# Design review: an antibody Fv against a cyanophycin synthase-like domain

The target was a cyanophycin synthase-like N-terminal domain-containing protein from Eggerthellaceae, possibly a single domain of a longer chain. The site lay mainly on a helix and a neighbouring strand.

Target sequence: MLVLERIAVRADRISVLVRLAPGAPRRTDAALAARVVAAFPDLPRHACVNDRGSTFSAVMNDTPLPHLLEHLVISLMLRDDATPAHAVHVGTTEWLNEAEGLARVEVTYTDDLVALRALRDATAFLNDEGRE

Starting Fv: VH: DVQLQESGPSLVKPSQTLSLTCSVTGDNIIAGMWSWIRKFPGNRLEYMGFVLLTGRTGYNPSLKSRISITRDTSKNQYYLDLNSVTTEDTATYYCANEFNFYWGQGTLVTVSA VL: DIVLTQSPATLSVTPGNSVSLSCRASQSVRNKLHWYQQKSHESPRLLIKYASTRDSGIPSRFSGSGSGTDFTLSINSVETEDFGMYFCQQEYGTTLTFGGGTKLEIK

The two are predicted to dock like this:
């Protein structure tokens, strides 16, 4: 279970504090990644700065769950009709307190309504996959 | 949990401005996307408009000349002003958080001379 | 304006039987259509999002289908708690619209 605690919006980006419930996994695993890619086939090809490769595929089976949320938000924004075809979104994720399950996720956007809807829907998607 | 509560007058005279407040309480309140919806006698729903965390608004074109939606995020309050009301504005008014799909319980406003 | 037309206006059913409710859009809303249930004196409750995805906690007897302009909400084996109003709502544009509703009542 992911809970969004605070949303801050600047002119070109959205920043959110994400809290993982005590029993929720902190990281992805191969089973979750496979289910997510079935719904979001573009995810493995997202450009991603990591220590294993140049795309999200290099880490998607074992990365912080808030990092997966970042890429889901980007995927949802890119598929929205209002997003320019050439849009590029930049995201970052960092643990603020991994033991408490608190992270910061930031993504750039072209349309704030699209970004907020994408954040809502990505969060709901991950919480639904948590076997509610 | 999050609770939304509409408040304001239950009776408004024609030609006046209907003013309502949505107060949000509870744990972990997300102030992302807030809207006003009304339900007319006969169960027809009408989306009135929204305000985002950014202050951006969007209004139903049929109401655009008469409606204003504003917010005070420090109080977790959201406001609806509908100018120049007529008896056809009699309805139950709901505020809603479109981010997590929570709706208030609604408040009936009657417009009558 | 995107107009959503729901049919029938009223549907009478004996508990245990299955029903389908229709929602048609005046132009394509792709999959940006949601279904709500509203019982007397209650706020609307989200049932189905994006045409076919059940919201968390919604019983599996509820399902949605369709895309573009023609959408269906299906309820298999209607239970007494299911009676009430059902609305479709589109989220394709910045101005959201609702259908006129279908009243589901006991036969």
């Amino acid at each position: 279970m992911l809970v969004l605690e605070r949303i801050a919006v600047r002119a070109d980006r959205i920043s959110v504090l994400v809290r993982l419930a005590p029993g929720a996994p902190r990281r992805t695993d191969a089973a979750l990644a496979a289910r997510v890619v079935a719904a979001f086939p573009d995810l493995p090809r997202h450009a991603c700065v990591n220590d294993r490769g140049s795309t999200f595929s290099a880490v998607m089976n074992d990365t912080p769950l808030p990092h997966l949320l970042e890429h889901l938000v980007i995927s949802l924004m890119l598929r929205d009709d209002a997003t320019p075809a050439h849009a590029v979104h930049v995201g970052t994720t960092e643990w603020l307190n991994e033991a408490e399950g608190l992270a910061r996720v930031e993504v750039t956007y072209t349309d704030d309504l699209v970004a907020l809807r994408a954040l809502r829907d990505a969060t709901a998607f991950l919480n639904d996959e948590g076997r509610e | 949990d999050v609770q939304l509560q509409e408040s304001g007058p239950s009776l408004v005279k024609p030609s006046q401005t209907l003013s309502l407040t949505c107060s949000v309480t509870g744990d972990n309140i997300i102030a992302g996307m807030w809207s006003w919806i009304r339900k007319f006698p006969g169960n027809r729903l009408e989306y009135m408009g929204f305000v985002l965390l950014t202050g951006r608004t969007g209004y139903n074109p049929s109401l655009k000349s008469r409606i204003s939606i504003t917010r005070d995020t420090s109080k977790n309050q959201y406001y609806l002003d509908l100018n120049s009301v007529t008896t056809e504005d009699t309805a139950t008014y709901y505020c809603a958080n479109e981010f997590n799909f929570y709706w208030g319980q609604g408040t009936l406003v009657t417009v009558s001379a | 304006d995107i107009v959503l037309t729901q049919s029938p206006a009223t549907l009478s059913v004996t508990p245990g039987n299955s029903v389908s409710l229709s929602c048609r859009a005046s132009q394509s809303v792709r999959n940006k259509l949601h279904w709500y249930q509203q019982k007397s004196h209650e706020s609307p409750r989200l049932l189905i999002k994006y045409a076919s995805t059940r919201d968390s906690g919604i019983p599996s007897r509820f399902s949605g289908s369709g895309s573009g302009t023609d959408f269906t909400l299906s309820i298999n084996s209607v239970e007494t708690e299911d009676f009430g109003m059902y609305f479709c709502q589109q989220e394709y544009g910045t101005t959201l619209t609702f259908g006129g509703g279908t009243k589901l009542e006991i036969k």

Numbering is sequential along each chain. Binder residues are marked heavy or light, and unmarked residues are the target's. The strand's L4, I7 and V9 formed a hydrophobic surface with the helix's L113 and L116. Around it lay basic R117 and R120 and acidic D81, D111, D112, D121 and D128.

All structures and outcomes here were computed, not measured in a laboratory. Each round mutated the template, meaning the best design up to that point.

## Round 1: heavy L52W, light T94E

Heavy L52 packed against D112, L113 and L116, and light T94 against L113. Predicted affinity was far lower than the template's, and the mutations were dropped.

The variant could not be placed reliably on the target, so no contacts explained the loss. Tryptophan may have crowded the helix, or glutamate may have been repelled by nearby D111.

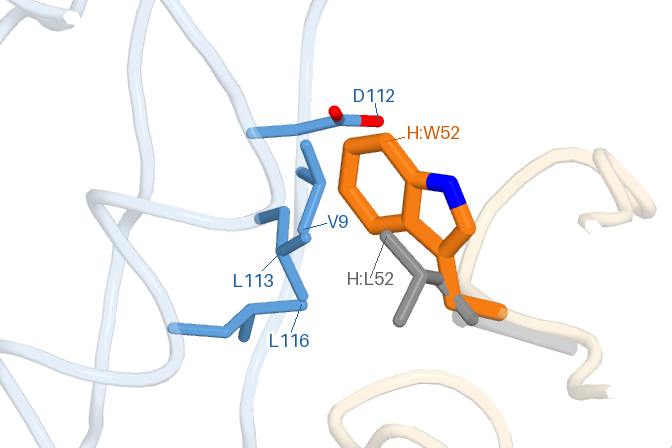
Heavy L52W is laid onto the template's pose beside V9, D112, L113 and L116, with the old side chain gray, the new one orange and target residues blue. The close-ups each come from a single predicted structure, whose polar contacts are dashed; the description keeps to bonds found in a majority of the models.

## Round 2: heavy G32L/W34L, light R30G/Y92K

Heavy G32 only grazed L116, and heavy W34 had no consistent contact. Light R30 formed a salt bridge with D81, to which light Y92 hydrogen-bonded. The predicted outcome for binding was an improvement, and the variant became the template.

Heavy L32 packed against I7, which heavy I30 released, and light K92 took over the D81 salt bridge. Heavy L34 and light G30 made no lasting contact. The added hydrophobic side chain plausibly helped, though no mutation was isolated.

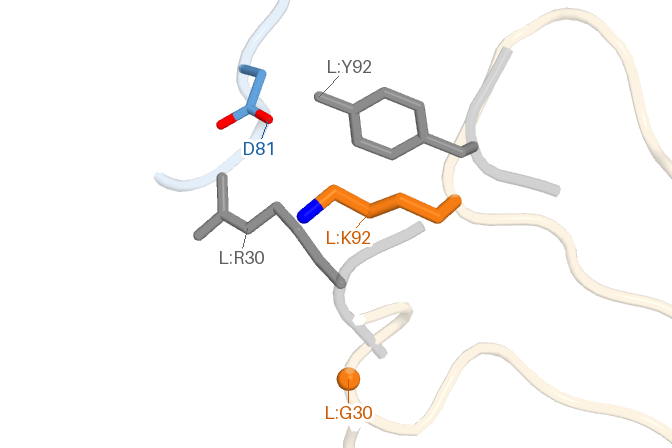
Light Y92K and light R30G are shown with D81.

## Round 3: heavy M33I/E98M

Heavy M33 rested on L116, while heavy E98 made a backbone hydrogen bond to R120. The variant was predicted to perform better than the template and replaced it.

Heavy I33 reached both L113 and L116, and heavy M98 kept the backbone bond. Heavy R56 gained packing on D112, while heavy F99 lost L119. Branched isoleucine may have suited the helix's leucines, but either mutation could have supplied the gain.

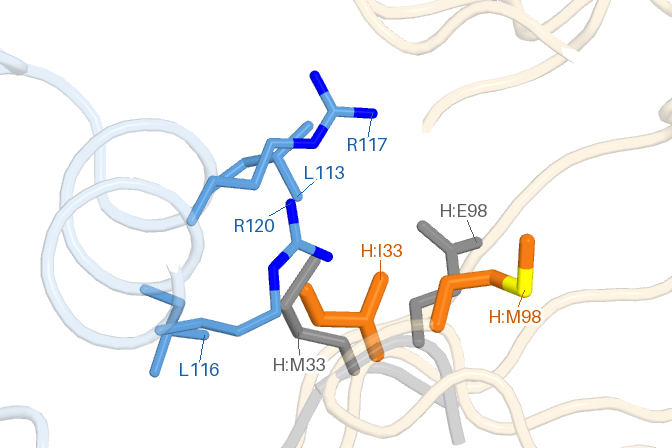
Heavy M33I/E98M is shown with L113, L116, R117 and R120.

## Round 4: heavy I30T/A31I/I33M/M98E

In CDR-H1, heavy I30 touched L4 and E5, heavy A31 touched I7, and heavy I33 covered L113 and L116. Heavy M98 held the backbone bond to R120. The modelled interface was likely far worse, so the template stayed.

Heavy T30 and heavy I31 had no stable contacts, and heavy M33 retained only L116. Reduced packing along this loop probably outweighed the gains, which included a salt bridge from heavy E98 to R117.

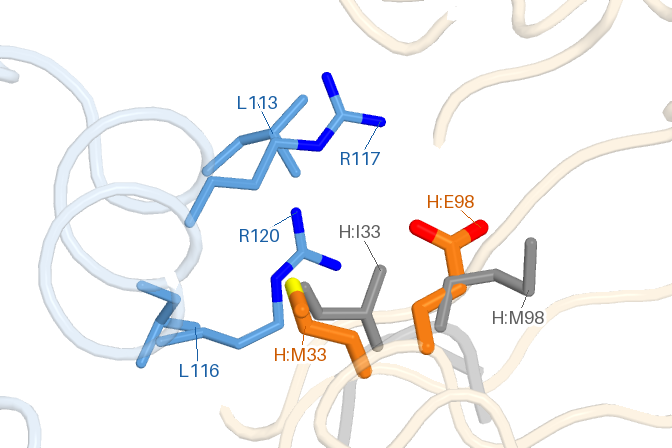
Heavy I33M/M98E is shown with L113, L116, R117 and R120.

## Round 5: heavy L52F/F99L

Heavy L52 lay against D112, L113 and L116, and heavy F99, in CDR-H3, against I7, L116 and R120. The variant was predicted to bind much less strongly than the template and was set aside.

Heavy F52 kept the same partners, while heavy L99 exchanged I7 for R117 and added a backbone bond to R120. Heavy I33 lost its leucine contacts, and heavy T54 its hydrogen bond to D112. Redistributing bulk may have spoiled the fit of these neighbours.

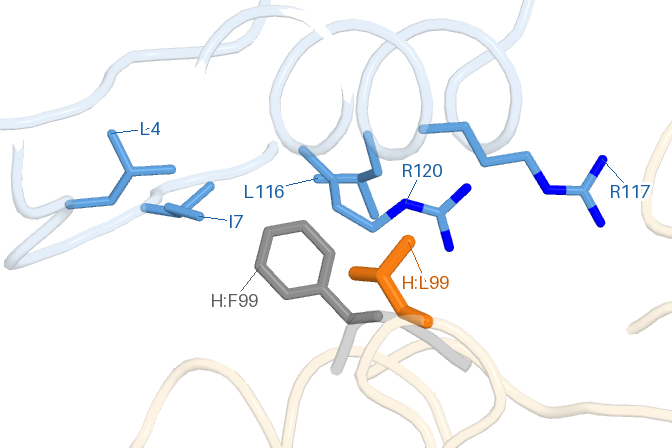
Heavy F99L is shown with L4, I7, L116, R117 and R120.

## Round 6: heavy M98E, light L96W

Heavy M98 made its backbone bond to R120, and light L96 merely brushed R117. Predicted affinity was similar to that of the template, which was retained.

Heavy E98 kept the bond and added a salt bridge to R117, while light W96 remained peripheral. Light T94 gained a backbone bond to R117, but light Y50 lost its hydrogen bond to R120. These polar exchanges may have cancelled out.

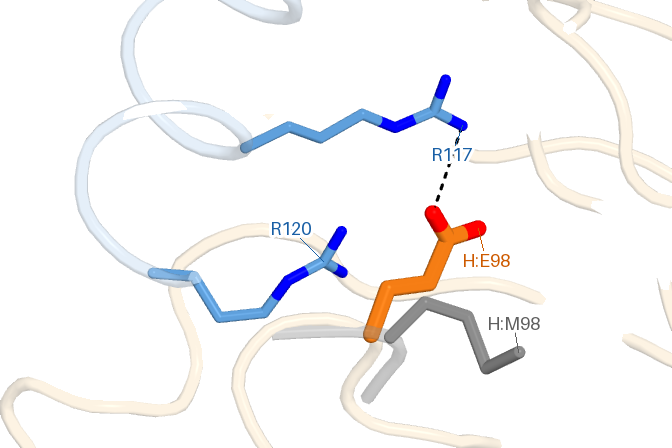
Heavy M98E is shown with R117 and R120.

## Round 7: heavy F99Y, light T53H

Heavy F99 contacted I7, L116 and R120, and light T53 was just within reach of D128. In the prediction, the variant performed on par with the template and was not adopted.

Heavy Y99 preserved the packing, suggesting that either aromatic ring fitted. Light H53 hydrogen-bonded to D128 without evident benefit, perhaps because water competes for such bonds.

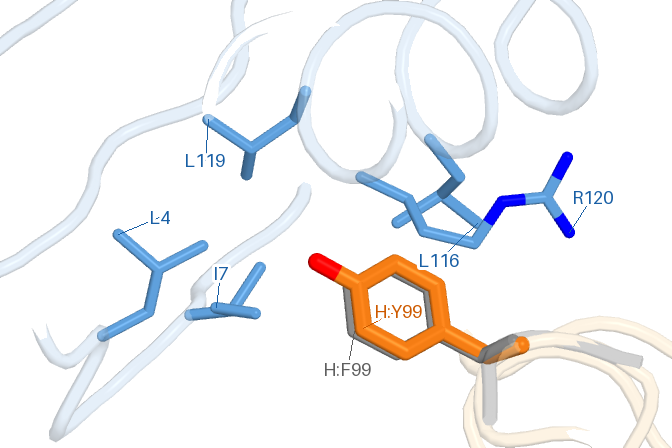
Heavy F99Y is shown with L4, I7, L116, L119 and R120.

## Round 8: heavy R56L/F101D

Heavy R56, in CDR-H2, formed salt bridges with D111 and D112, while heavy F101 leaned on R120. The computed interface was likely much worse than the template's, and both mutations were discarded.

No dependable pose emerged. Removing the positive charge beside the aspartates was a plausible cause, although losing the ring against R120 could also have mattered.

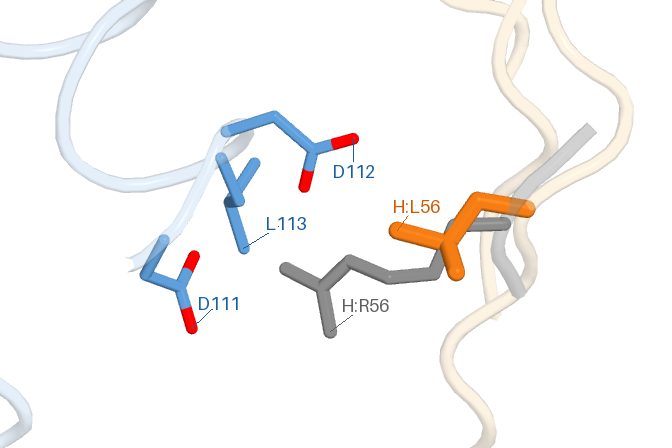
Heavy R56L is laid onto the template's pose beside D111, D112 and L113.

## Round 9: heavy I30W/I33D

Heavy I30 sat against L4 and E5, and heavy I33 against L113 and L116. The variant was expected to bind about as strongly as the template, which stayed in place.

Heavy W30 spread across L4, I7, L119, R120 and T123, and heavy I29 gained strand contacts. Heavy D33 disengaged, heavy M98 lost its R120 bond, and heavy F99 lost I7. Tryptophan's broad surface may have offset an aspartate poorly suited to the leucine patch.

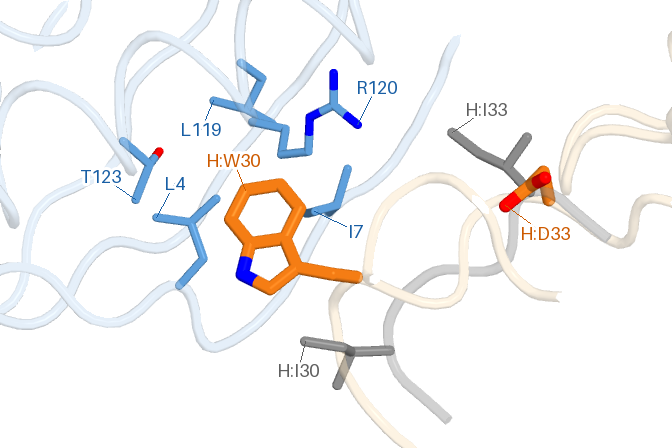
Heavy I30W/I33D is shown with L4, I7, L119, R120 and T123, with the template laid onto the new pose.

## Round 10: heavy I30H/R56V

Heavy I30 contacted L4 and E5, while heavy R56 paired with D111 and D112. Computed affinity was far lower than the template's, and the variant was dropped.

The pose shifted, leaving heavy H30 without a steady partner and heavy V56 scarcely reaching D112. Heavy I33 left the leucines, and heavy F99 left I7. New light-chain contacts with E129 apparently could not replace the lost charge pairing and packing.

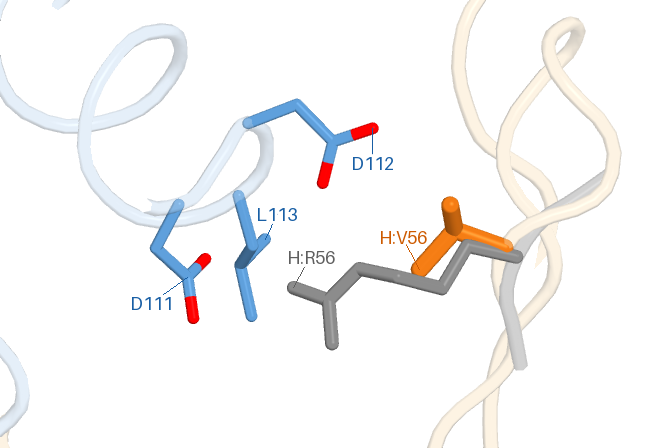
Heavy R56V is shown with D111, D112 and L113.

## Round 11: heavy I30V/T54N/R56D/F99L

Heavy I30 touched L4 and E5, and heavy T54 touched V9 and hydrogen-bonded to D112. Heavy R56 bridged to D111 and D112, while heavy F99 covered I7, L116 and R120. The predicted outcome was a steep decline in binding, leaving the template unchanged.

In a shifted pose, heavy V30 disengaged, heavy N54 bonded to the backbone of V9, and heavy L99 traded I7 for R117. Heavy D56 sat close to the likewise negative D112. Repulsion and reduced packing on L113 and L116 probably contributed.

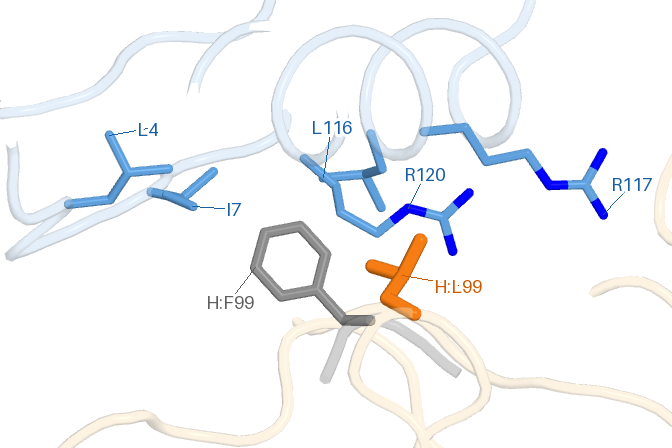
Heavy F99L is shown with L4, I7, L116, R117 and R120.

## Round 12: heavy T54A, light G93L

Heavy T54 packed against V9 and hydrogen-bonded to D112, and light G93 made a backbone bond to R117. Modelled performance was level with the template, so neither mutation was carried forward.

Heavy A54 kept only the V9 contact, and light L93 preserved the backbone bond. Either the threonine hydroxyl was dispensable, or new packing by heavy L53 and light T94 compensated.

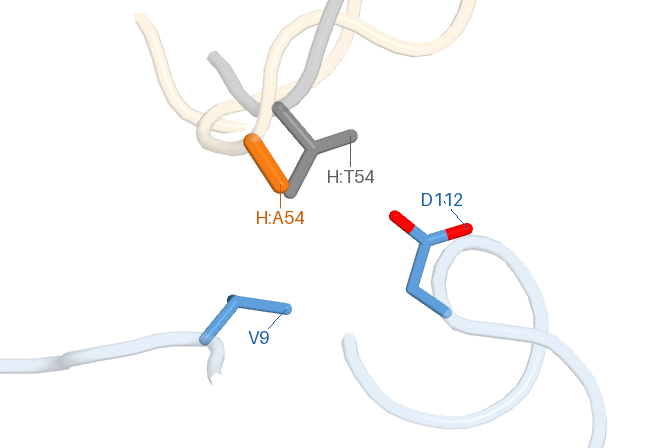
Heavy T54A is shown with V9 and D112.

## Round 13: heavy L53I, light G93Q

Heavy L53 had no persistent contact in the template, while light G93 held the backbone bond to R117. The predicted interface was likely better, and this variant became the template.

Heavy I53 packed against V9, and light Q93 kept the backbone bond. Heavy L32 gained I7 and L116, and heavy T54 added packing on D112. The heavy loops may have settled more closely, though neither mutation could be credited alone.

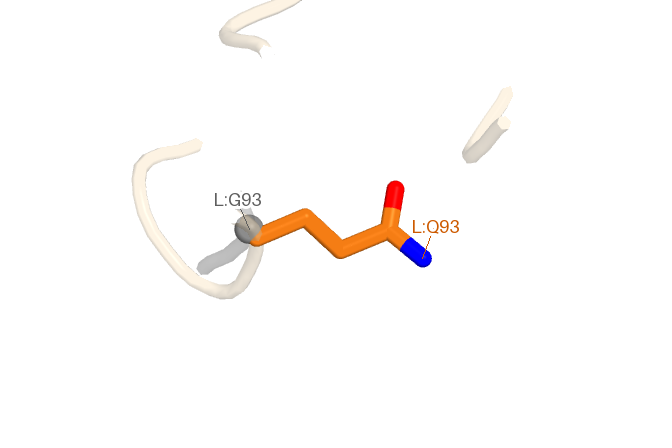
Light G93Q is shown with no target residue near enough to be drawn.

## Round 14: light T94R/L96D

In CDR-L3, light T94 touched L113 and made a backbone bond to R117, which light L96 only skimmed. The variant was predicted to bind about as strongly as the template and was not kept.

Light R94 retained L113 and formed a salt bridge with D111. Light D96 paired with R117, but light E91 lost its own salt bridge there. Swapping partners, together with the cost of stripping water from new charges, may have left little net gain.

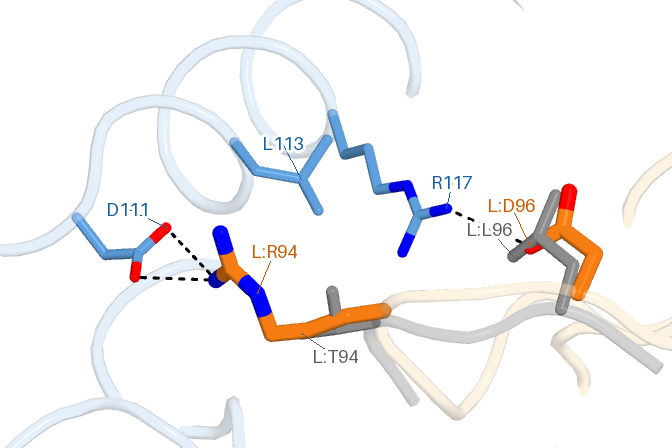
Light T94R/L96D is shown with D111, L113 and R117.

## Round 15: heavy R56Y, light S56E

Heavy R56 paired with D111 and D112, whereas light S56 had no regular target contact. Predicted affinity was far lower than that of the template, which was retained.

The pose was too uncertain to interpret. Losing the arginine seemed the likelier cause, since tyrosine cannot supply its charge, but the light mutation could not be ruled out.

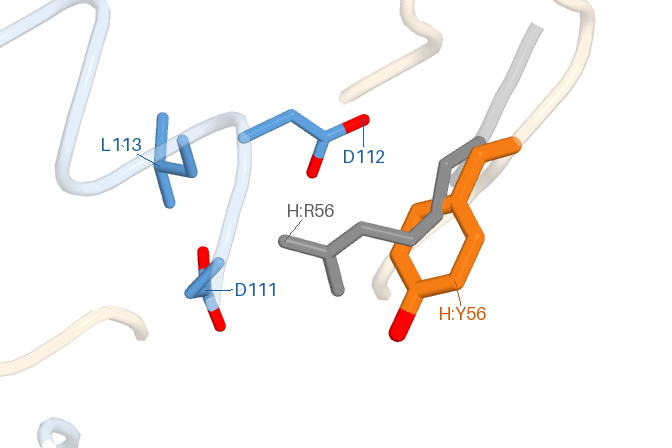
Heavy R56Y is laid onto the template's pose beside D111, D112 and L113.

## The resulting design

The round 13 variant was the best overall, with a confidently modelled interface and far better predicted binding than the start. It carried heavy G32L/M33I/W34L/L53I/E98M and light R30G/Y92K/G93Q.

Final Fv: VH: DVQLQESGPSLVKPSQTLSLTCSVTGDNIIALILSWIRKFPGNRLEYMGFVLITGRTGYNPSLKSRISITRDTSKNQYYLDLNSVTTEDTATYYCANMFNFYWGQGTLVTVSA VL: DIVLTQSPATLSVTPGNSVSLSCRASQSVGNKLHWYQQKSHESPRLLIKYASTRDSGIPSRFSGSGSGTDFTLSINSVETEDFGMYFCQQEKQTTLTFGGGTKLEIK

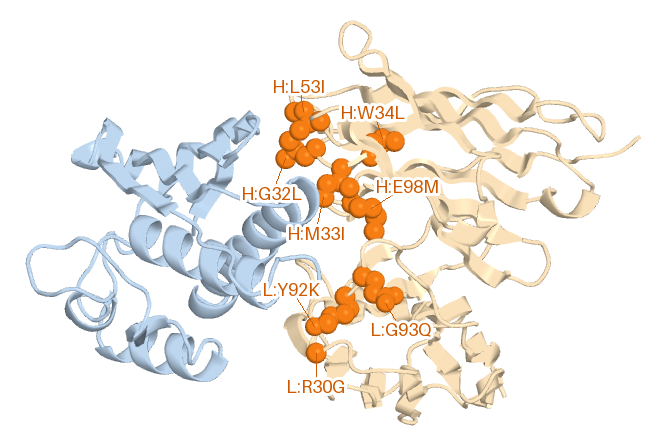
The whole final complex is shown with the target pale blue, the binder pale orange and side chains that differ from the start as orange spheres.

## What this target wants from a binder

The predictions favored aliphatic side chains over the hydrophobic surface: heavy L32 on I7 and L116, heavy I33 on L113 and L116, heavy L52 on L113, and heavy I53 on V9. Aromatic rings completed the packing, with heavy F50 on L113, heavy F101 on R120, and heavy F99 spanning strand and helix, where tyrosine also appeared acceptable.

They also favored complementary charge, most clearly heavy R56 against D111 and D112. Every variant that replaced it fared far worse, although each carried other mutations. Light E91 paired with R117 and R120, while light K32 and light Y50 engaged D121. Backbone bonds from heavy 98 and light 93 survived changes of side chain, and variants offering R117 a new acidic partner brought no predicted gain.

The patterns to avoid, all inferred from combined mutations, were neutral or acidic residues at heavy 56, aromatic bulk at heavy 52, leucine at heavy 99, and any loss of CDR-H1 packing without comparable hydrophobic contact in return.